# Design review: a minibinder for riboflavin kinase

An isoleucine at the start of a helix stands out in this site on riboflavin kinase from Percomorphaceae, offering both a hydrophobic side chain and a backbone available for hydrogen bonding. All structures and outcomes here are computed predictions, untested by experiment.

Target: MKSLPYFCRGEVIRGFGRGSKELGIPTANFSDSVVDNLPPDISTGIYYGWACVGNGDVYKMVMSIGWNPYYKNSKKSMETHVIHKFKEDFYGEILSVVMVGYIRPERTFNSIEALIAAINSDIEEAKVKLELPEHLKLRDDNFFKSAPSSSLPLTTATTTTNIASTSQMILNGH

Starting binder: LKKYLGGKITEEDLSILSEEDQKVFRKLAEQYGGQSADFFASQVKRFIRAKEREREERERERER

Modelled complex:
């Protein structure tokens, strides 16, 4: 894909939104605005790359890009698994990602066991491919160093502290 | 009633699956919590919805 590596960031949201999205679109990580900006050559499927929550460390990740099967003309969804055990949820933080490569297209499965095996295989492929020198360099890219501060408390990252109108403003508070 | 993977998978969702698939899912749900499970939950939910759609299609075929 000519658009890879692809750099994007956005607020981490819960996967079930209001309105039509409450019907089970599992967009756990990125809003529709981030999805709308995807290059057209980035198709559905499973991807690997690097991810950073706030201004924390950069970790390996896998990402699922898919369609909602219940809505004709639905938008793509972007759902990221950061390969790290966090102590606390990070909803409301900024997730910065670099999509590095493609693993596979979407598949159907005959069992939960088969689904789980495929997900585990995707994770292992990501771990291996991200150690290639050309991919590893992207972990240190300045994109991650310029990420918004994670010091903004989750509850004060809301619009209540800005004048209004800009919920995405990240305050320096450290 | 139990909820799994941050509340995204319910017992009603699981009732669509075979007993074997339910057992495998419950064991794995104990391993995944919080936001680290969101990706896994999304994939499981898509699988469950596909099974629901197959069931509904079979029911429509019987009504003909």
């Amino acid at each position: 894909m000519k658009s890879l590596p692809y750099f994007c960031r956005g607020e981490v949201i819960r996967g079930f939104g209001r309105g039509s999205k409450e019907l089970g679109i599992p967009t756990a990580n990125f809003s529709d605005s981030v999805v709308d900006n995807l290059p057209p050559d980035i198709s559905t499927g499973i991807y690997y790359g690097w991810a950073c929550v706030g201004n924390g460390d950069v970790y390996k990740m896998v990402m699922s890009i898919g369609w909602n099967p219940y809505y004709k003309n639905s938008k793509k969804s972007m759902e990221t698994h950061v390969i790290h055990k966090f102590k606390e949820d990070f909803y409301g933080e900024i997730l910065s990602v670099v999509m590095v490569g493609y693993i596979r297209p979407e598949r159907t499965f005959n069992s939960i066991e088969a689904l789980i095996a495929a997900i585990n295989s995707d994770i292992e492929e990501a771990k291996v491919k991200l150690e290639l020198p050309e991919h590893l360099k992207l972990r240190d890219d300045n994109f991650f160093k310029s990420a918004p501060s994670s010091s903004l408390p989750l509850t004060t990252a809301t619009t209540t502290t800005n004048i209004a109108s800009t919920s995405q403003m990240i305050l320096n508070g450290h | 009633l139990k909820k799994y993977l941050g509340g995204k998978i319910t017992e009603e969702d699981l009732s669509i699956l075979s007993e074997e698939d339910q057992k495998v899912f419950r064991k794995l749900a104990e391993q995944y919590g919080g936001q680290s499970a969101d990706f896994f939950a999304s994939q499981v939910k898509r699988f469950i919805r596909a099974k629901e759609r197959e069931r509904e299609e079979r029911e429509r075929e019987r009504e003909r």

That isoleucine is target I112. The 64-residue binder rests helix 2 against it, while helix 3 also reaches the target strands carrying S64, E79 and H81.

## 1. S42F

Binder S42, in helix 3, hydrogen-bonds to target E79. The complex bearing S42F is predicted to be tighter than the starting one. The ring packs against target P69, S77 and E79, and this added surface plausibly outweighs the lost hydrogen bond and binder R46's lost links to S77 and E79. This variant becomes the current lead.

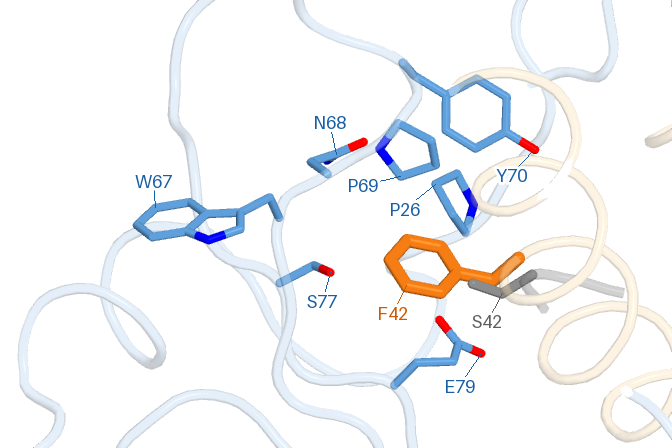
S42F near target P69, S77 and E79, with the old side chain gray, the new one orange and target residues blue. The close-ups each come from a single predicted structure, whose polar contacts are dashed; the text follows the consensus of the predictions, so the two can differ.

## 2. K8I

Binder K8, in a loop, lies against target I25. Given K8I, the binder is expected to bind about as well as the current lead. Isoleucine meets target F16 and its backbone hydrogen-bonds to Y70, apparently an even trade that is not kept.

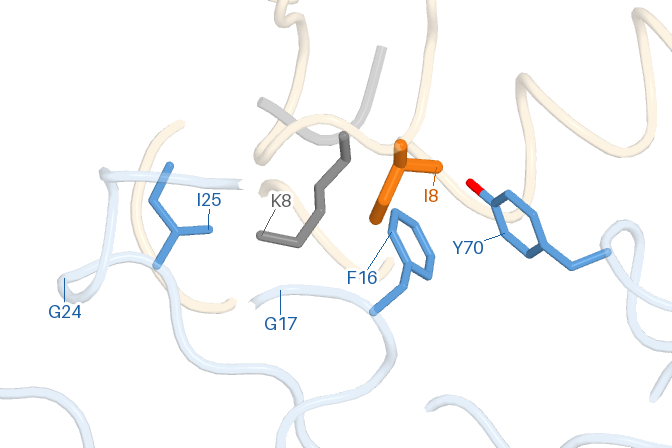
K8I with target F16, I25 and Y70.

## 3. D13L

Binder D13, in helix 1, has no steady target contact. Here D13L lowers predicted affinity. Leucine only grazes target Y70, probably leaving its hydrophobic surface exposed.

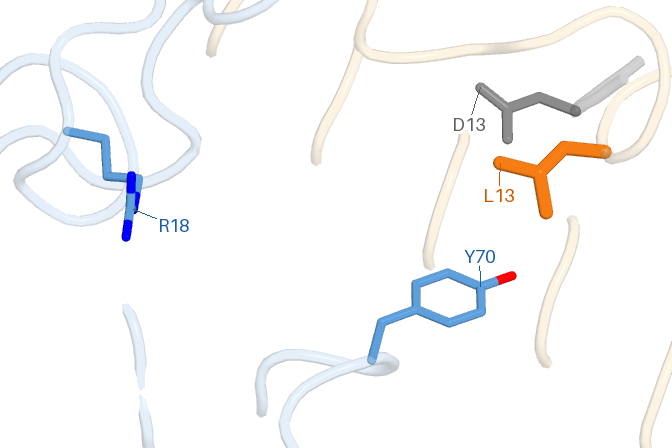
D13L with target R18 and Y70.

## 4. F47R

Binder F47, in helix 3, nestles against target F109 through I112 and L115. With F47R, the complex is predicted to be far looser than the current lead's. No reliable pose emerges, suggesting that a flexible, charged chain cannot replace the ring on this largely hydrophobic patch.

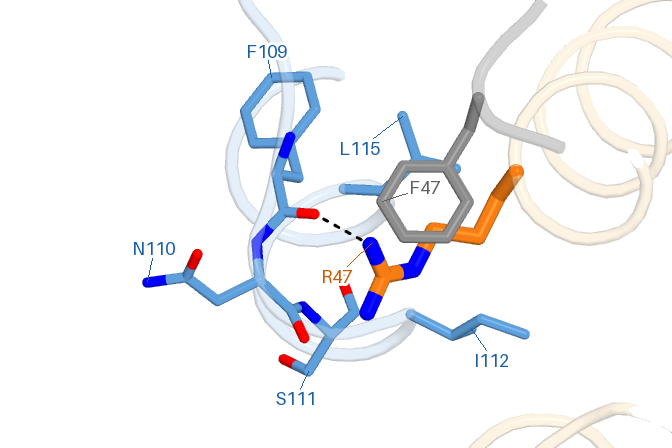
F47R with target F109, I112 and L115.

## 5. E12V

Binder E12, in helix 1, makes no lasting target contact. If given E12V, the binder is expected to bind far worse. Its placement becomes uncertain, which the contacts do not explain; valine's low helix propensity may contribute.

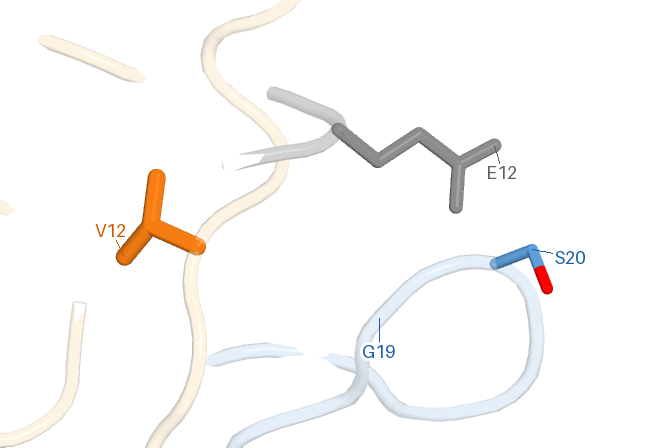
E12V laid onto the earlier design's pose, near target G19 and S20.

## 6. F39L

Binder F39, in helix 3, covers target V62, S64, E79 and H81. The modelled effect of F39L is lower affinity. The pose shifts, leucine meets target H81, I119 and I123, and binder Q35 loses packing against target D89 through Y91. A broad ring probably spans these strands better.

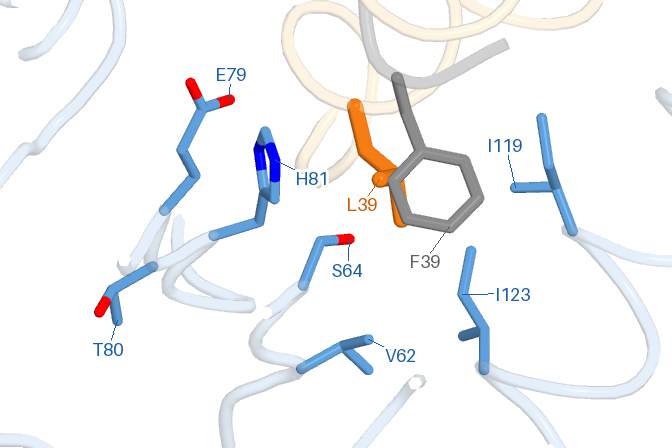
F39L with target V62, H81 and I119.

## 7. V24A

Binder V24, in helix 2, touches target I112 and E113. The complex bearing V24A is computed to be tighter than the current lead's. Alanine retains I112, while binder F39, F42 and R46 gain contacts with target M63, Y70 and G66, respectively. Less bulk may let helix 3 settle better. V24A joins S42F in the current lead.

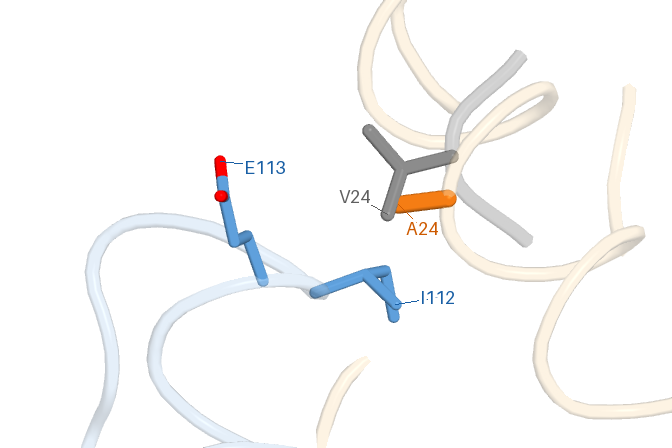
V24A with target I112 and E113.

## 8. K51N

Binder K51, in helix 3, brushes target F109 and N110. With K51N, the binder is predicted to bind about the same. Asparagine holds no steady contact, suggesting that lysine's light touch contributes little. The current lead stands.

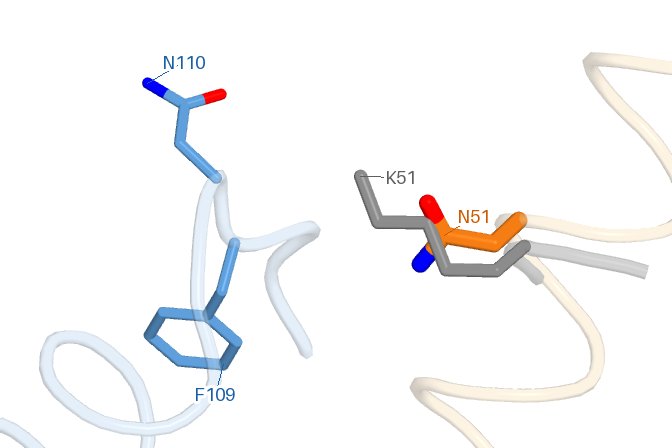
K51N with target F109 and N110.

## 9. D21T

Binder D21, in helix 2, sits against target S111 and I112 and hydrogen-bonds to the I112 backbone. What D21T does is sharply lower predicted affinity. Threonine still touches I112 but loses the bond. Aspartate probably caps the target helix, whose exposed backbone NH groups favor a negative charge.

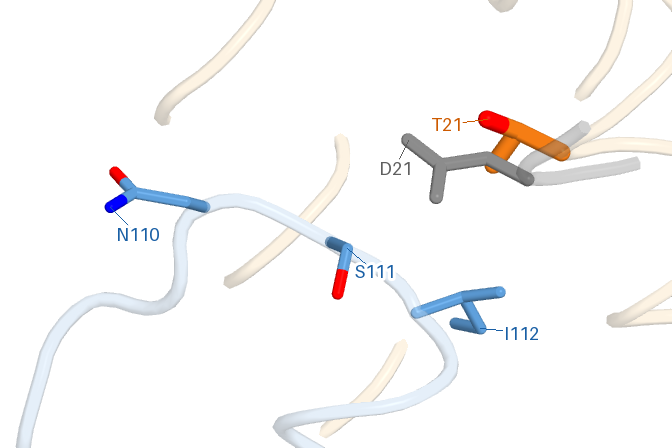
D21T with target N110, S111 and I112.

## 10. K51W

Binder K51 lightly touches target F109 and N110. The K51W complex is expected to be looser than the current lead's. Tryptophan finds no stable partner, the pose moves, and binder K8 loses its backbone bond to target Y70. Since asparagine is tolerated, bulk seems a likelier cause than lost charge.

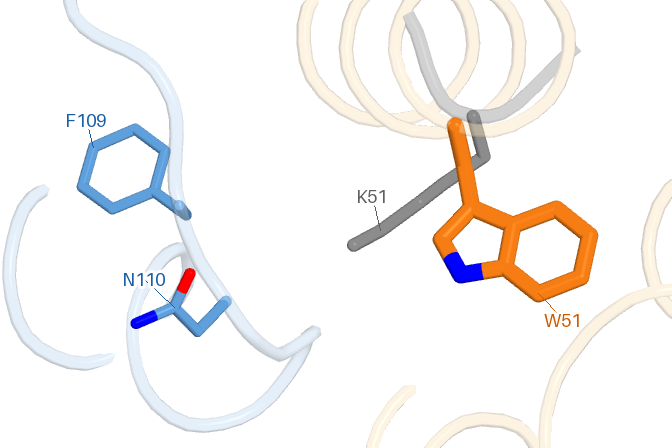
K51W with target F109 and N110.

## 11. R46D

Binder R46, in helix 3, hydrogen-bonds to target S64, S77 and the G66 and W67 backbones, and forms a salt bridge with E106. If given R46D, the binder is predicted to bind worse. That network disappears and the pose shifts, plausibly because aspartate is too short and is repelled by nearby E106.

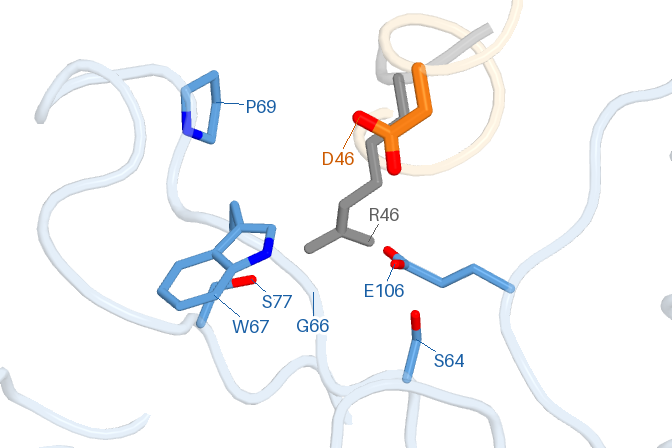
R46D with target S64, W67, S77 and E106.

## 12. D21Q

Binder D21 contacts target S111 and bonds to the I112 backbone. Here D21Q greatly reduces computed affinity. Like threonine, glutamine keeps I112 packing without the hydrogen bond, so polarity alone seems unable to replace aspartate's charge and geometry.

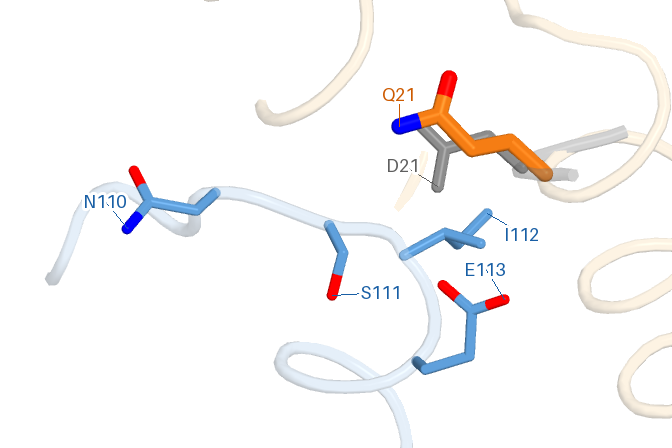
D21Q with target S111, I112 and E113.

## 13. A41V

Binder A41, in helix 3, just reaches target Y70. With A41V, the complex is predicted to be looser than the current lead's. Valine meets target F16, but binder K8 loses its bond to Y70. The branched side chain may crowd this spot.

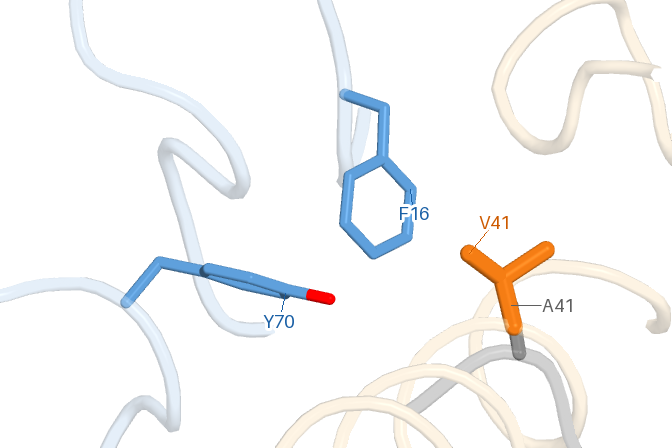
A41V with target F16 and Y70.

## 14. F40W

Binder F40, in helix 3, rests on target H81 and I119. Given F40W, the binder is expected to bind better. Tryptophan spans target I116 and I119, plausibly covering this hydrophobic helix face more fully. Binder S36 gains a hydrogen bond to target H81, and binder Q35 moves from target D89 through Y91 to F86. The substitution enters the current lead.

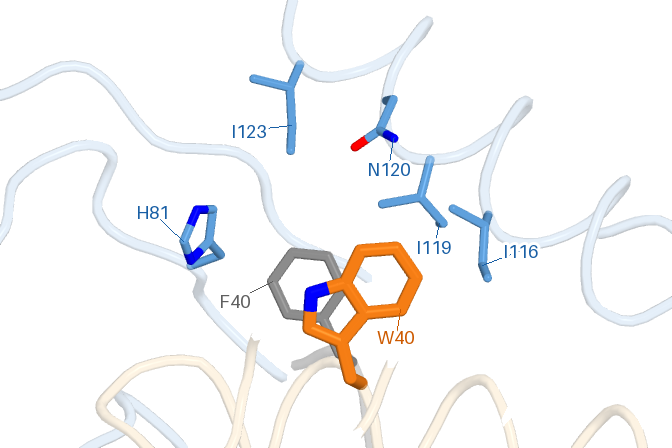
F40W with target H81, I116 and I119.

## 15. R49A

Binder R49, in helix 3, hydrogen-bonds to the backbone of target P69. The predicted effect of R49A is a large drop in affinity. Alanine touches P69 without that bond, and binder F42 loses target P69 and Y70. Arginine probably holds this loop against the binder.

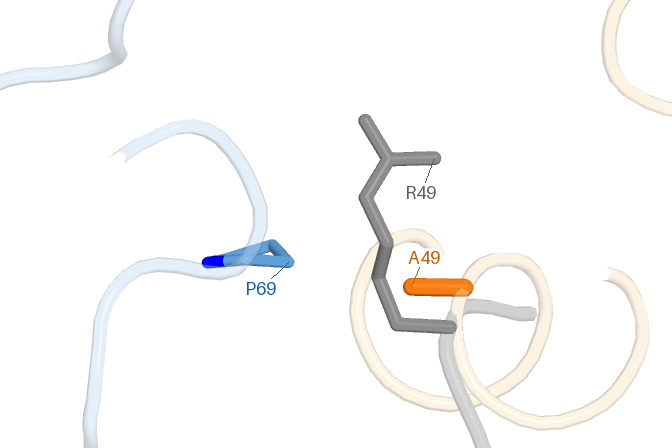
R49A with target P69.

## 16. K45L

Binder K45, in helix 3, lies along target P69 and Y70. The complex bearing K45L is computed to be looser than the current lead's. Leucine contacts target F16 and Y70, while binder K8 and F42 lose interactions with Y70. Lysine's slender chain may fit beside this loop better.

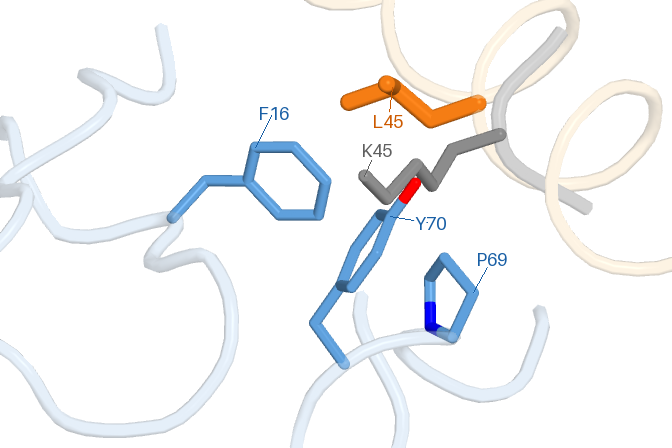
K45L with target F16, P69 and Y70.

## 17. F42L

Binder F42 contacts target P69, Y70, S77 and E79. If given F42L, the binder is predicted to bind far worse. Leucine retains only P69 and E79. As serine also trails phenylalanine, a large flat ring seems best at bridging loop and strand.

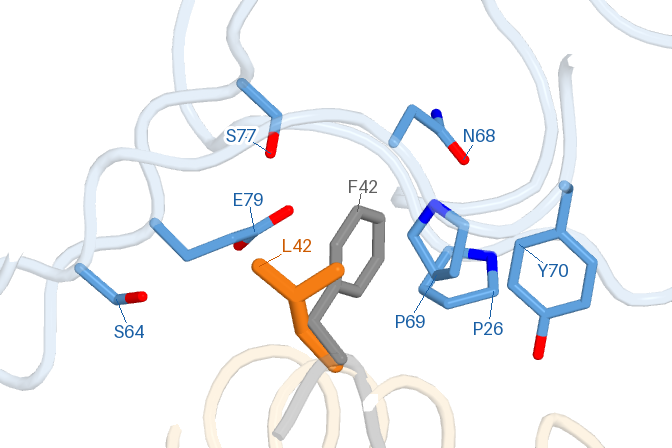
F42L with target P69, Y70, S77 and E79.

## 18. K3R

Binder K3, in a loop, has no persistent target contact. Here K3R leaves predicted affinity about unchanged. Arginine preserves the charge and also finds no partner, which probably explains the tie. The substitution is not kept.

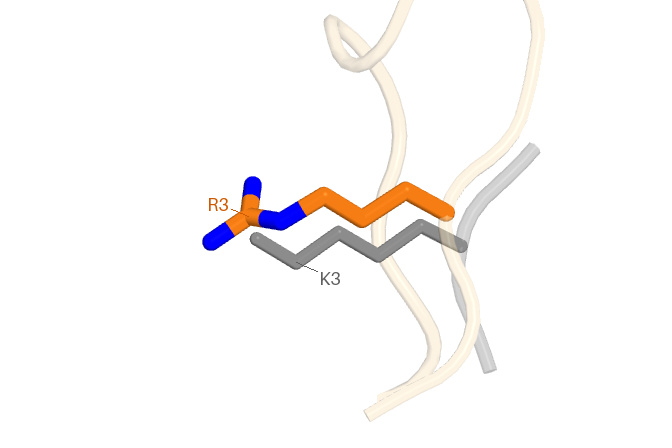
K3R, with no target residue close enough to draw.

## 19. R46E

Binder R46 now forms salt bridges with target E79 and E106 and hydrogen-bonds to S77 and the W67 backbone. The R46E complex is expected to be far looser than the current lead's. Glutamate makes no steady contact, and binder F42 loses target P69 and Y70. As with aspartate, negative charge appears ill suited to this acidic pocket.

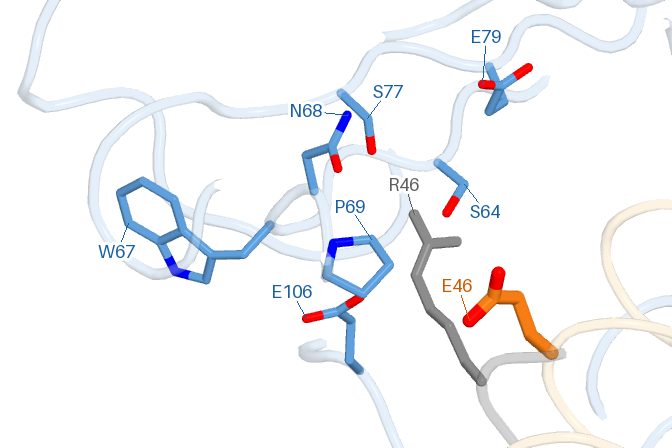
R46E with target W67, S77, E79 and E106.

## The final design and what the target wants

The best design carries S42F, V24A and F40W. It is predicted to bind far better than the start, with a confidently modelled interface.

Final binder: LKKYLGGKITEEDLSILSEEDQKAFRKLAEQYGGQSADFWAFQVKRFIRAKEREREERERERER

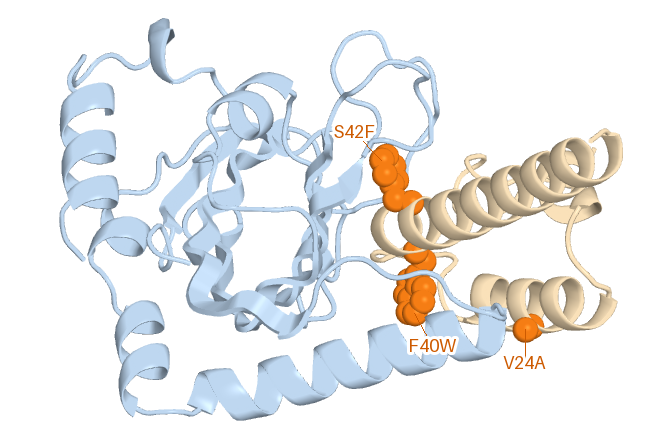
The final complex, with the target pale blue, the binder pale orange and the substituted side chains as orange spheres.

The predictions favor an aromatic face on binder helix 3: F39 over the target strands, W40 on target I116 and I119, F42 between target P69 and E79, and F47 beside target F109 through I112. They also favor specific polar anchors: binder D21 at the target I112 backbone, binder R46 between target E79 and E106, and binder R49 at the target P69 backbone. Around these, alanine is preferred to valine at binder positions 24 and 41, and lysine to leucine at 45.

The predictions argue against trading the rings at 39 or 42 for leucine, or placing arginine at 47, an acid at 46, or a neutral replacement at 21 or 49. Peripheral binder positions 3, 8 and 51 tolerate some change, but the hydrophobic substitutions at 12, 13 and 51 all lower predicted affinity, so a residue with little target contact is not necessarily free to vary.